# Engineering an antibody Fv against a DUF488 protein

The target is a bacterial DUF488 domain-containing protein. Its site is built mostly from loops and is rich in basic side chains.

Target sequence: MTKPPFPASHLRVKRAYEPAASDDGTRLLVDRLWPRGLSRDKADVSDWLKDIAPSTALRQWFGHDPDRWAEFQHRYEIELQQHPSELERIRALAKKQTVTLVYGAHDELHNNAVALRNFLLRGKAGRSAIQKD

Starting Fv: VH: QVQLQQSGPRLVRPSQTLSLTCAISGDSVSSRYRIWSWIRQSPSRGLEWLGRTNWSSRWRDDYAVSVKSRITVNPDTSRNQFTLQLNSVTPEDTALYYCARDGKDNGGDVIPFAYWGQGTLVTVSS VL: QSALTQPASVSGSPGQSITISCTGTSSDDWDGDRVSWYQQHPDKAPKVLLYEVSFRPSGVSSRFSGSKSGNTASLTISGLQAEDQADYHCSSTLSNNEDVFGGGTKLTVL

Predicted structure:
Amino acid sequence: MTKPPFPASHLRVKRAYEPAASDDGTRLLVDRLWPRGLSRDKADVSDWLKDIAPSTALRQWFGHDPDRWAEFQHRYEIELQQHPSELERIRALAKKQTVTLVYGAHDELHNNAVALRNFLLRGKAGRSAIQKD
Amino acid sequence: QVQLQQSGPRLVRPSQTLSLTCAISGDSVSSRYRIWSWIRQSPSRGLEWLGRTNWSSRWRDDYAVSVKSRITVNPDTSRNQFTLQLNSVTPEDTALYYCARDGKDNGGDVIPFAYWGQGTLVTVSS
Amino acid sequence: QSALTQPASVSGSPGQSITISCTGTSSDDWDGDRVSWYQQHPDKAPKVLLYEVSFRPSGVSSRFSGSKSGNTASLTISGLQAEDQADYHCSSTLSNNEDVFGGGTKLTVL
């Protein structure tokens, strides 16, 4: 059994085009490209973690196809393992406060921010069981 | 099929306001996540993006710094169109004006300026 | 004073490949991952060929491909055909969220 490394309610997801709210806490944009049509001043983004976003090739392959969702999460988790310091930064913040992962995609159920949240909530034992060369 | 049909005057006198209209069919100007732009083209400046507007929870606009003090892009939901207003024009504003809409790919990313109006040549002179 | 520089003209013979460059003035001022390319025939509006450097919208021939290296994006047209004779424009987004176009390139098919 694995427990989340922080309270699950501390890690949220929200579309970039929805208004920011004070209870969003620290707002982290997790897209590779800045959302088009949204000014930097109005986005109220605390930081832009573009390198943690899925590769362009993976995003285009996925195309938000629900039949590809499980495989997308698997491939994205492999990519995420190359960014351990950024993952730990998010987990450390989420221990102390609300963190909102901000994304641009229209599909609210099957997007990179949801996949990233699912991965971050896993305990270390669960991640070790999946890890292989 | 989305179509953008432009209208407006072809001659405007210096210091007056240039007003152009882009009528939309096959889509709604207030559709969420649609980005509506004005772009102009001249021999000396090439293609030049002027500004855009889009609906999400409210109308949002961005304007090119070079024209920001003189430009307004206005959506009109009742007529399903959007307009360009450019104040205090000079002969340097003579250009072929286009309206455009962004497209969207399978991943939800923007395809910039995927749809264009037919263009309106506007001459600014006395 | 475009932030994006293109050659004024290029030429090629039918069946050849040609490449058109689009160079930013500084990598801090423009987003090299948001490069788009447009084809414009005389008296016609531009038509999008590529976006995000290398992706083709539905209906665009695979003869058009895109790449980037450093501060330069490139459009390559393979199997050059007479109807490819047109003006070609690159575009990108600046750090202040403005869109900009290159100066344009006239392609002549010999």

The prefixes H: and L: mark the binder's heavy and light chains, and target residues carry none. Numbering is sequential along each chain.

The site includes loop segments Y17–P19, L33–S39 and G104–H106, strand residue R15, and helical residues such as K50, R59 and Q60. All structures and effects here come from computational prediction, not measurement. Each mutant is built on, and compared with, the best design so far, called the template.

## H:N54S, H:G107N, H:P112Q and L:D99W

Our model estimates that these substitutions greatly diminish binding. In the template, H:N54 grazes G37, the H:G107 backbone hydrogen-bonds to H64, and R36 lies against H:P112 while forming a salt bridge with L:D99. The mutant cannot be placed reliably, so disruption around R36 is only a plausible explanation. The template stays.

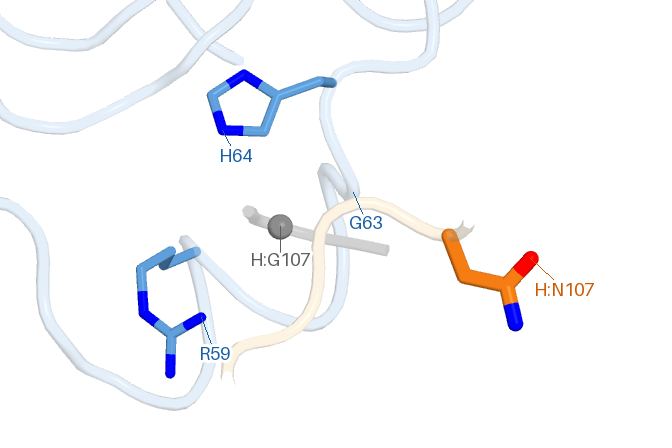
H:G107N overlaid on the template's pose near R59, G63 and H64, with the old side chain gray, the new one orange and target residues blue. The close-ups each come from a single predicted structure, whose polar contacts are dashed; only those that persist from model to model count as bonds in the text.

## H:G107K, L:D33E, L:E52R and L:S95T

With this set, predicted binding goes down sharply, and the mutant is discarded. L:D33 and L:S95 only brush the target, whereas L:E52 rests on L33 and pairs with R59. No dependable pose emerges, but arginine at L:52 would turn that attraction into repulsion, and H:K107 adds further positive charge near a basic site.

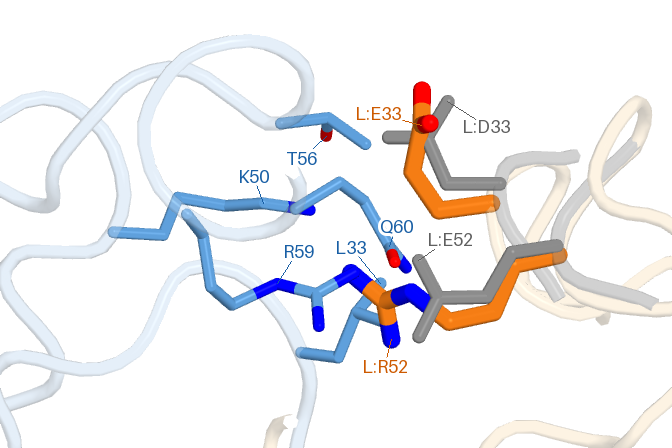
L:D33E and L:E52R overlaid on the template's pose beside L33, K50, R59 and Q60.

## H:S57V and L:R34L

Predicted affinity following this pair decreases steeply, leaving the template unchanged. H:S57 scarcely reaches P19, but L:R34 in CDR-L1 lies against L33 and hydrogen-bonds to the W34 backbone. A leucine side chain cannot donate that bond, which may explain the loss, although the mutant's pose is uncertain.

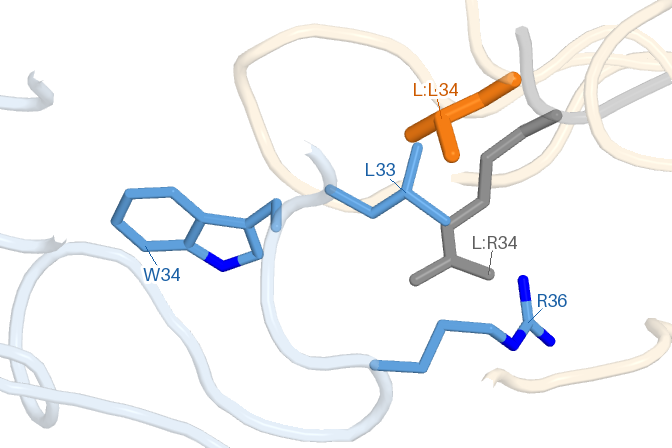
L:R34L beside L33, W34 and R36.

## H:R32D, H:S56A, H:K104T and H:I111N

The model estimates that this combination boosts binding. H:R32 in CDR-H1 holds a positive charge near R15; aspartate instead forms a salt bridge there and hydrogen-bonds to H106. H:A56 settles against Y17, H:T104 gives up lysine's contacts with H106, and H:111 has no steady contact before or after. Charge reversal is the likeliest benefit, though it is not tested alone. All four substitutions enter the template.

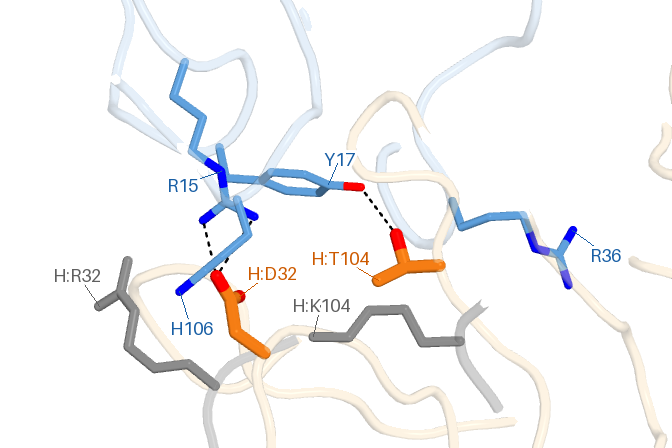
H:R32D and H:K104T with R15, Y17, R36 and H106.

## H:Y33E and H:D105G

With these two substitutions, computed binding stays about level. H:E33 keeps tyrosine's packing against H106 and adds a hydrogen bond to its backbone. H:D105 makes only glancing contacts, while the glycine backbone bonds to R59. The added bonds bring no clear advantage, and the template is retained.

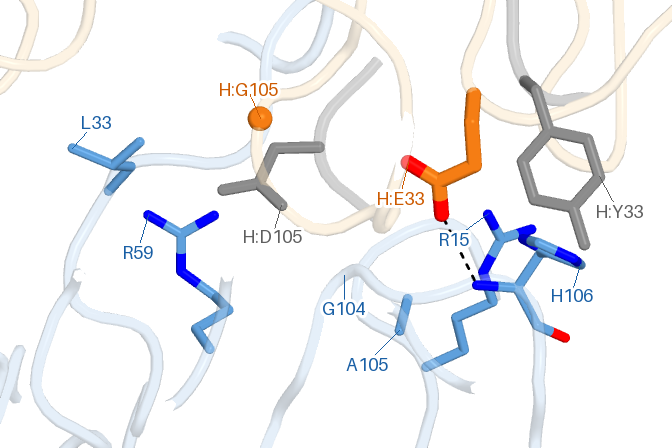
H:Y33E and H:D105G near R15, R59 and G104–H106.

## L:D31V and L:E52Y

Relative to the template, expected affinity decreases greatly with this pair. L:D31 forms a salt bridge with K50, and L:E52 forms one with R59 while hydrogen-bonding to Q60. Removing both carboxylates probably costs the light chain its hold on these helical residues, though no reliable pose confirms it. Neither substitution is kept.

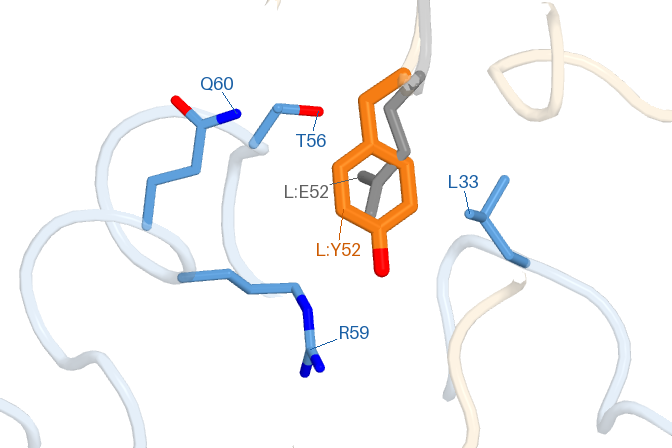
L:E52Y among L33, T56, R59 and Q60.

## H:N54L, H:R60L, H:D105G and L:R34Y

By our model's estimate, these substitutions strengthen binding. L:Y34 preserves arginine's packing and its bond to the W34 backbone, adds packing against W34, and removes a positive charge beside R36. Unlike the leucine tried earlier, tyrosine is both neutral and a hydrogen-bond donor, which may be why it fits.

In CDR-H2, H:L54 gains contact with G37, while H:L60 loses arginine's hold on Y17. H:G105 merely skims R36. The credit belongs to the set, which becomes the template.

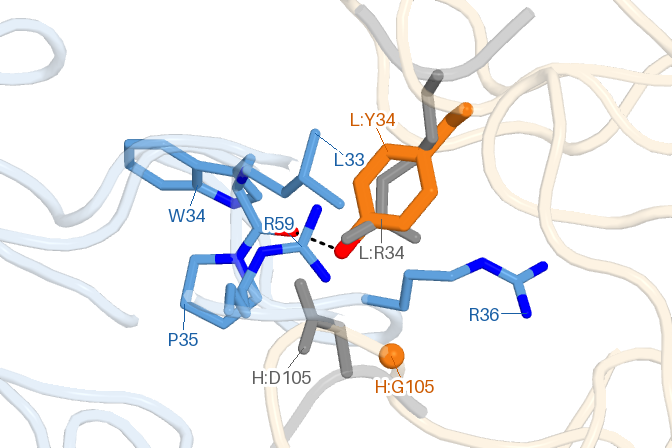
L:R34Y and H:D105G with L33–R36 and R59.

## H:R58W, H:G107H and L:D99Q

Modelled binding goes down with this trio. H:W58 keeps arginine's contacts with Y17 and P19 and reaches K42, while H:H107 leans on target H106. In CDR-L3, however, L:Q99 reduces the R36 salt bridge to a hydrogen bond. The lost charge pair may outweigh the extra packing, and the template stands.

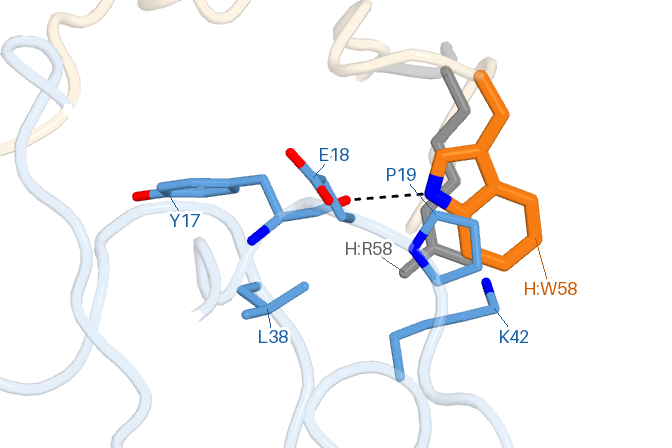
H:R58W beside Y17–P19, L38 and K42.

## H:R58W, H:D109Y and L:D99Q

Predicted affinity following these substitutions decreases, so they are set aside. H:Y109 gains packing and a hydrogen bond at Q60, where aspartate has no lasting contact. H:W58 touches P19 and K42 but loses the Y17 bond, and L:Q99 again forfeits the salt bridge. Because this mutant and the previous one share two substitutions, neither can be blamed alone.

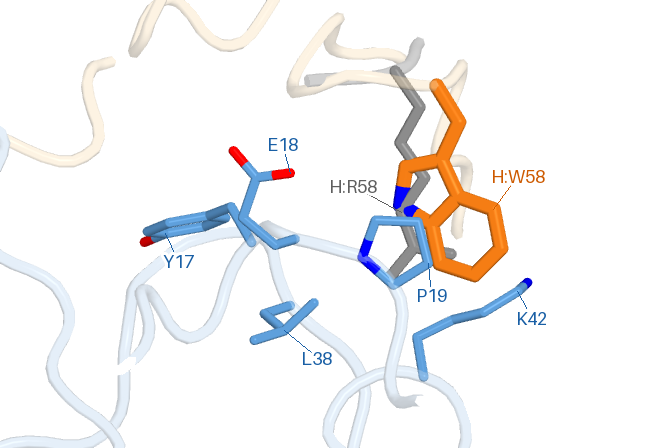
H:R58W in this mutant, with Y17–P19, L38 and K42.

## H:R52M, H:N106H and H:D109Y

Our model estimates that this set weakens binding. H:M52 keeps the G37 contact, and H:Y109 again engages Q60. In CDR-H3, H:N106 bonds to D31 and rests on L33, whereas histidine finds no steady partner. The pose also shifts, and H:D32 loses its salt bridge with R15. These polar losses probably outweigh the gains. The template is kept.

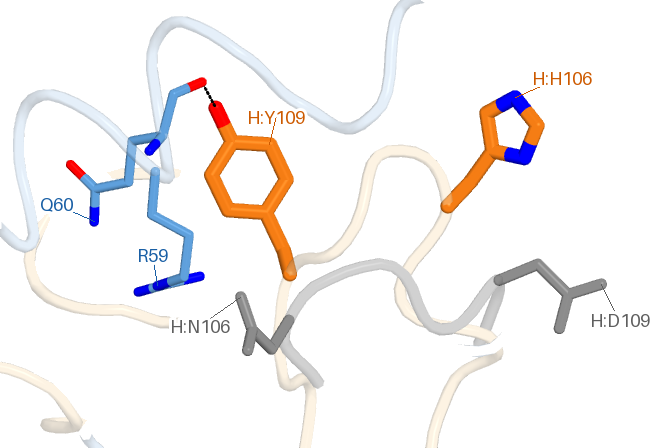
H:N106H and H:D109Y with R59 and Q60, the template overlaid on the mutant's pose.

## H:I35Q, H:A56L and L:D99Q

With these substitutions, predicted binding falls far below that of the template, which remains in place. H:I35 gives R36 a nonpolar surface and L:D99 gives it a countercharge, and both become glutamine. Leucine may also crowd Y17, where H:A56 already makes contact. Without a trustworthy pose, both explanations are tentative.

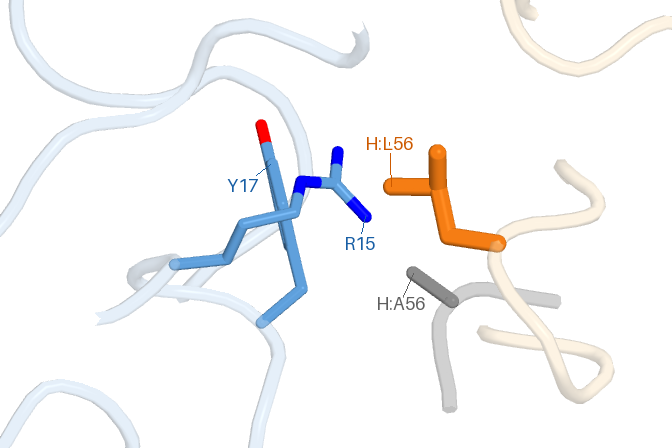
H:A56L beside R15 and Y17.

## H:T104E, L:F55K and L:N97L

Computed affinity decreases with this combination. H:E104 loses threonine's packing against Y17 and its backbone bond with R36, and L:K55 abandons phenylalanine's contact with Q60. The salt bridge from H:D32 to R15 also disappears. L:L97 gains packing against W34 and R40, apparently too little to compensate, and the mutant is dropped.

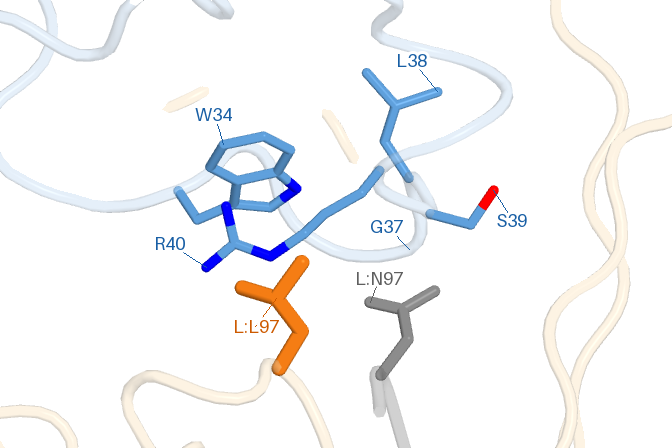
L:N97L with W34 and G37–R40.

## H:W55Y, L:W30G and L:F55M

The model estimates that these substitutions improve binding. Neither the tryptophans nor their replacements contact the target steadily, and L:M55 preserves nonpolar packing against Q60. Elsewhere, H:N106 trades its D31 bond for contacts with G104, H:S57 meets Y17, and L:D33 loses a salt bridge with K50. These contacts do not clearly explain the gain. All three substitutions are carried forward.

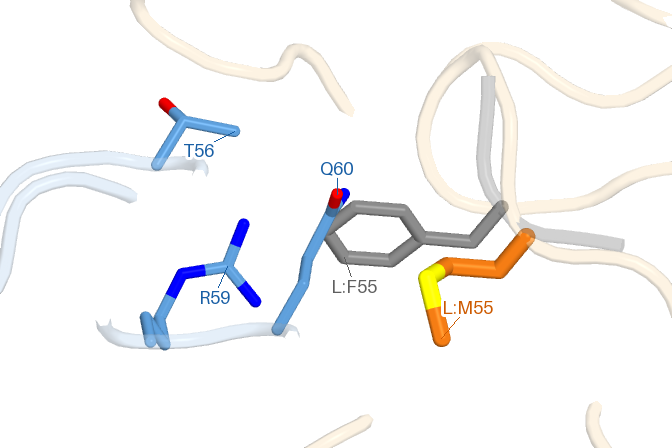
L:F55M near T56, R59 and Q60.

## H:Y33G and L:T93V

With this pair, predicted binding goes up, and both are kept. Glycine removes H:Y33's hydrogen bond to R15 and its packing against R15, A105 and H106. L:V93, like threonine, only brushes R36. Removing the ring might let neighbouring loops settle, but the contacts themselves do not account for the improvement.

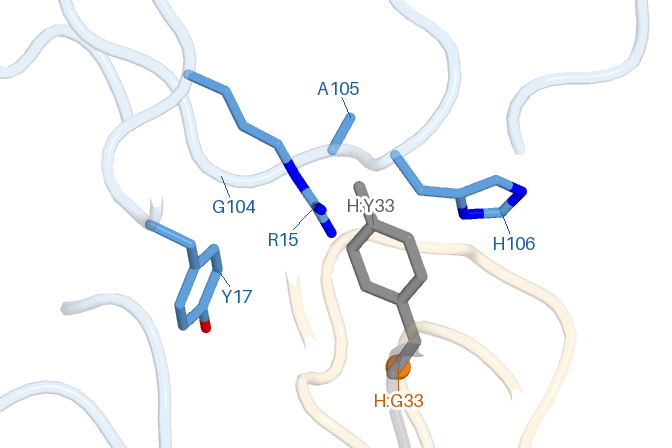
H:Y33G with R15, Y17 and G104–H106.

## The resulting design

This last mutant is the best overall, with predicted binding far above that of the starting Fv. It carries H:R32D, H:Y33G, H:N54L, H:W55Y, H:S56A, H:R60L, H:K104T, H:D105G, H:I111N, L:W30G, L:R34Y, L:F55M and L:T93V.

Final Fv: VH: QVQLQQSGPRLVRPSQTLSLTCAISGDSVSSDGRIWSWIRQSPSRGLEWLGRTLYASRWLDDYAVSVKSRITVNPDTSRNQFTLQLNSVTPEDTALYYCARDGTGNGGDVNPFAYWGQGTLVTVSS VL: QSALTQPASVSGSPGQSITISCTGTSSDDGDGDYVSWYQQHPDKAPKVLLYEVSMRPSGVSSRFSGSKSGNTASLTISGLQAEDQADYHCSSVLSNNEDVFGGGTKLTVL

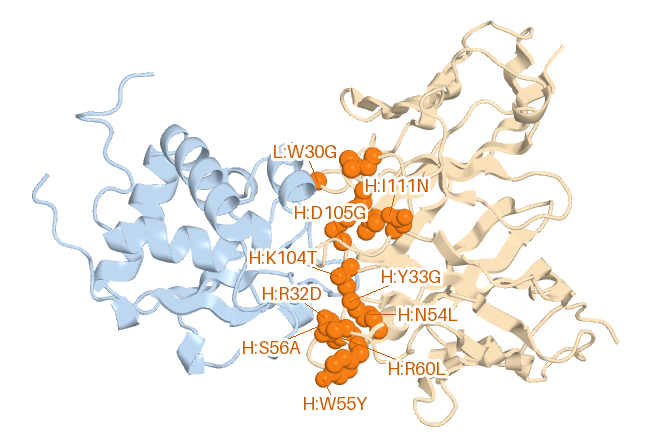
The whole final complex, with the target pale blue, the binder pale orange and side chains that differ from the start as orange spheres.

## What the target asks of a binder

The predictions favor acidic partners for three target arginines: H:D32 for R15, H:D102 and L:D99 for R36, and L:E52 for R59. Around R36, they favor nonpolar packing from H:I35 and a neutral aromatic donor, L:Y34, that reaches the W34 backbone. Compact H:A56, H:S57 and H:T104 suit Y17, the H:N106 amide suits the region around D31 and G104, and a nonpolar side chain at L:55 suits Q60.

Because substitutions always come in groups, these preferences are inferences. Still, every mutant that replaces L:E52 or L:D99, or enlarges H:G107, is predicted to bind less well. The predictions argue against adding positive charge near this basic site, and against trading an established salt bridge for bulkier packing.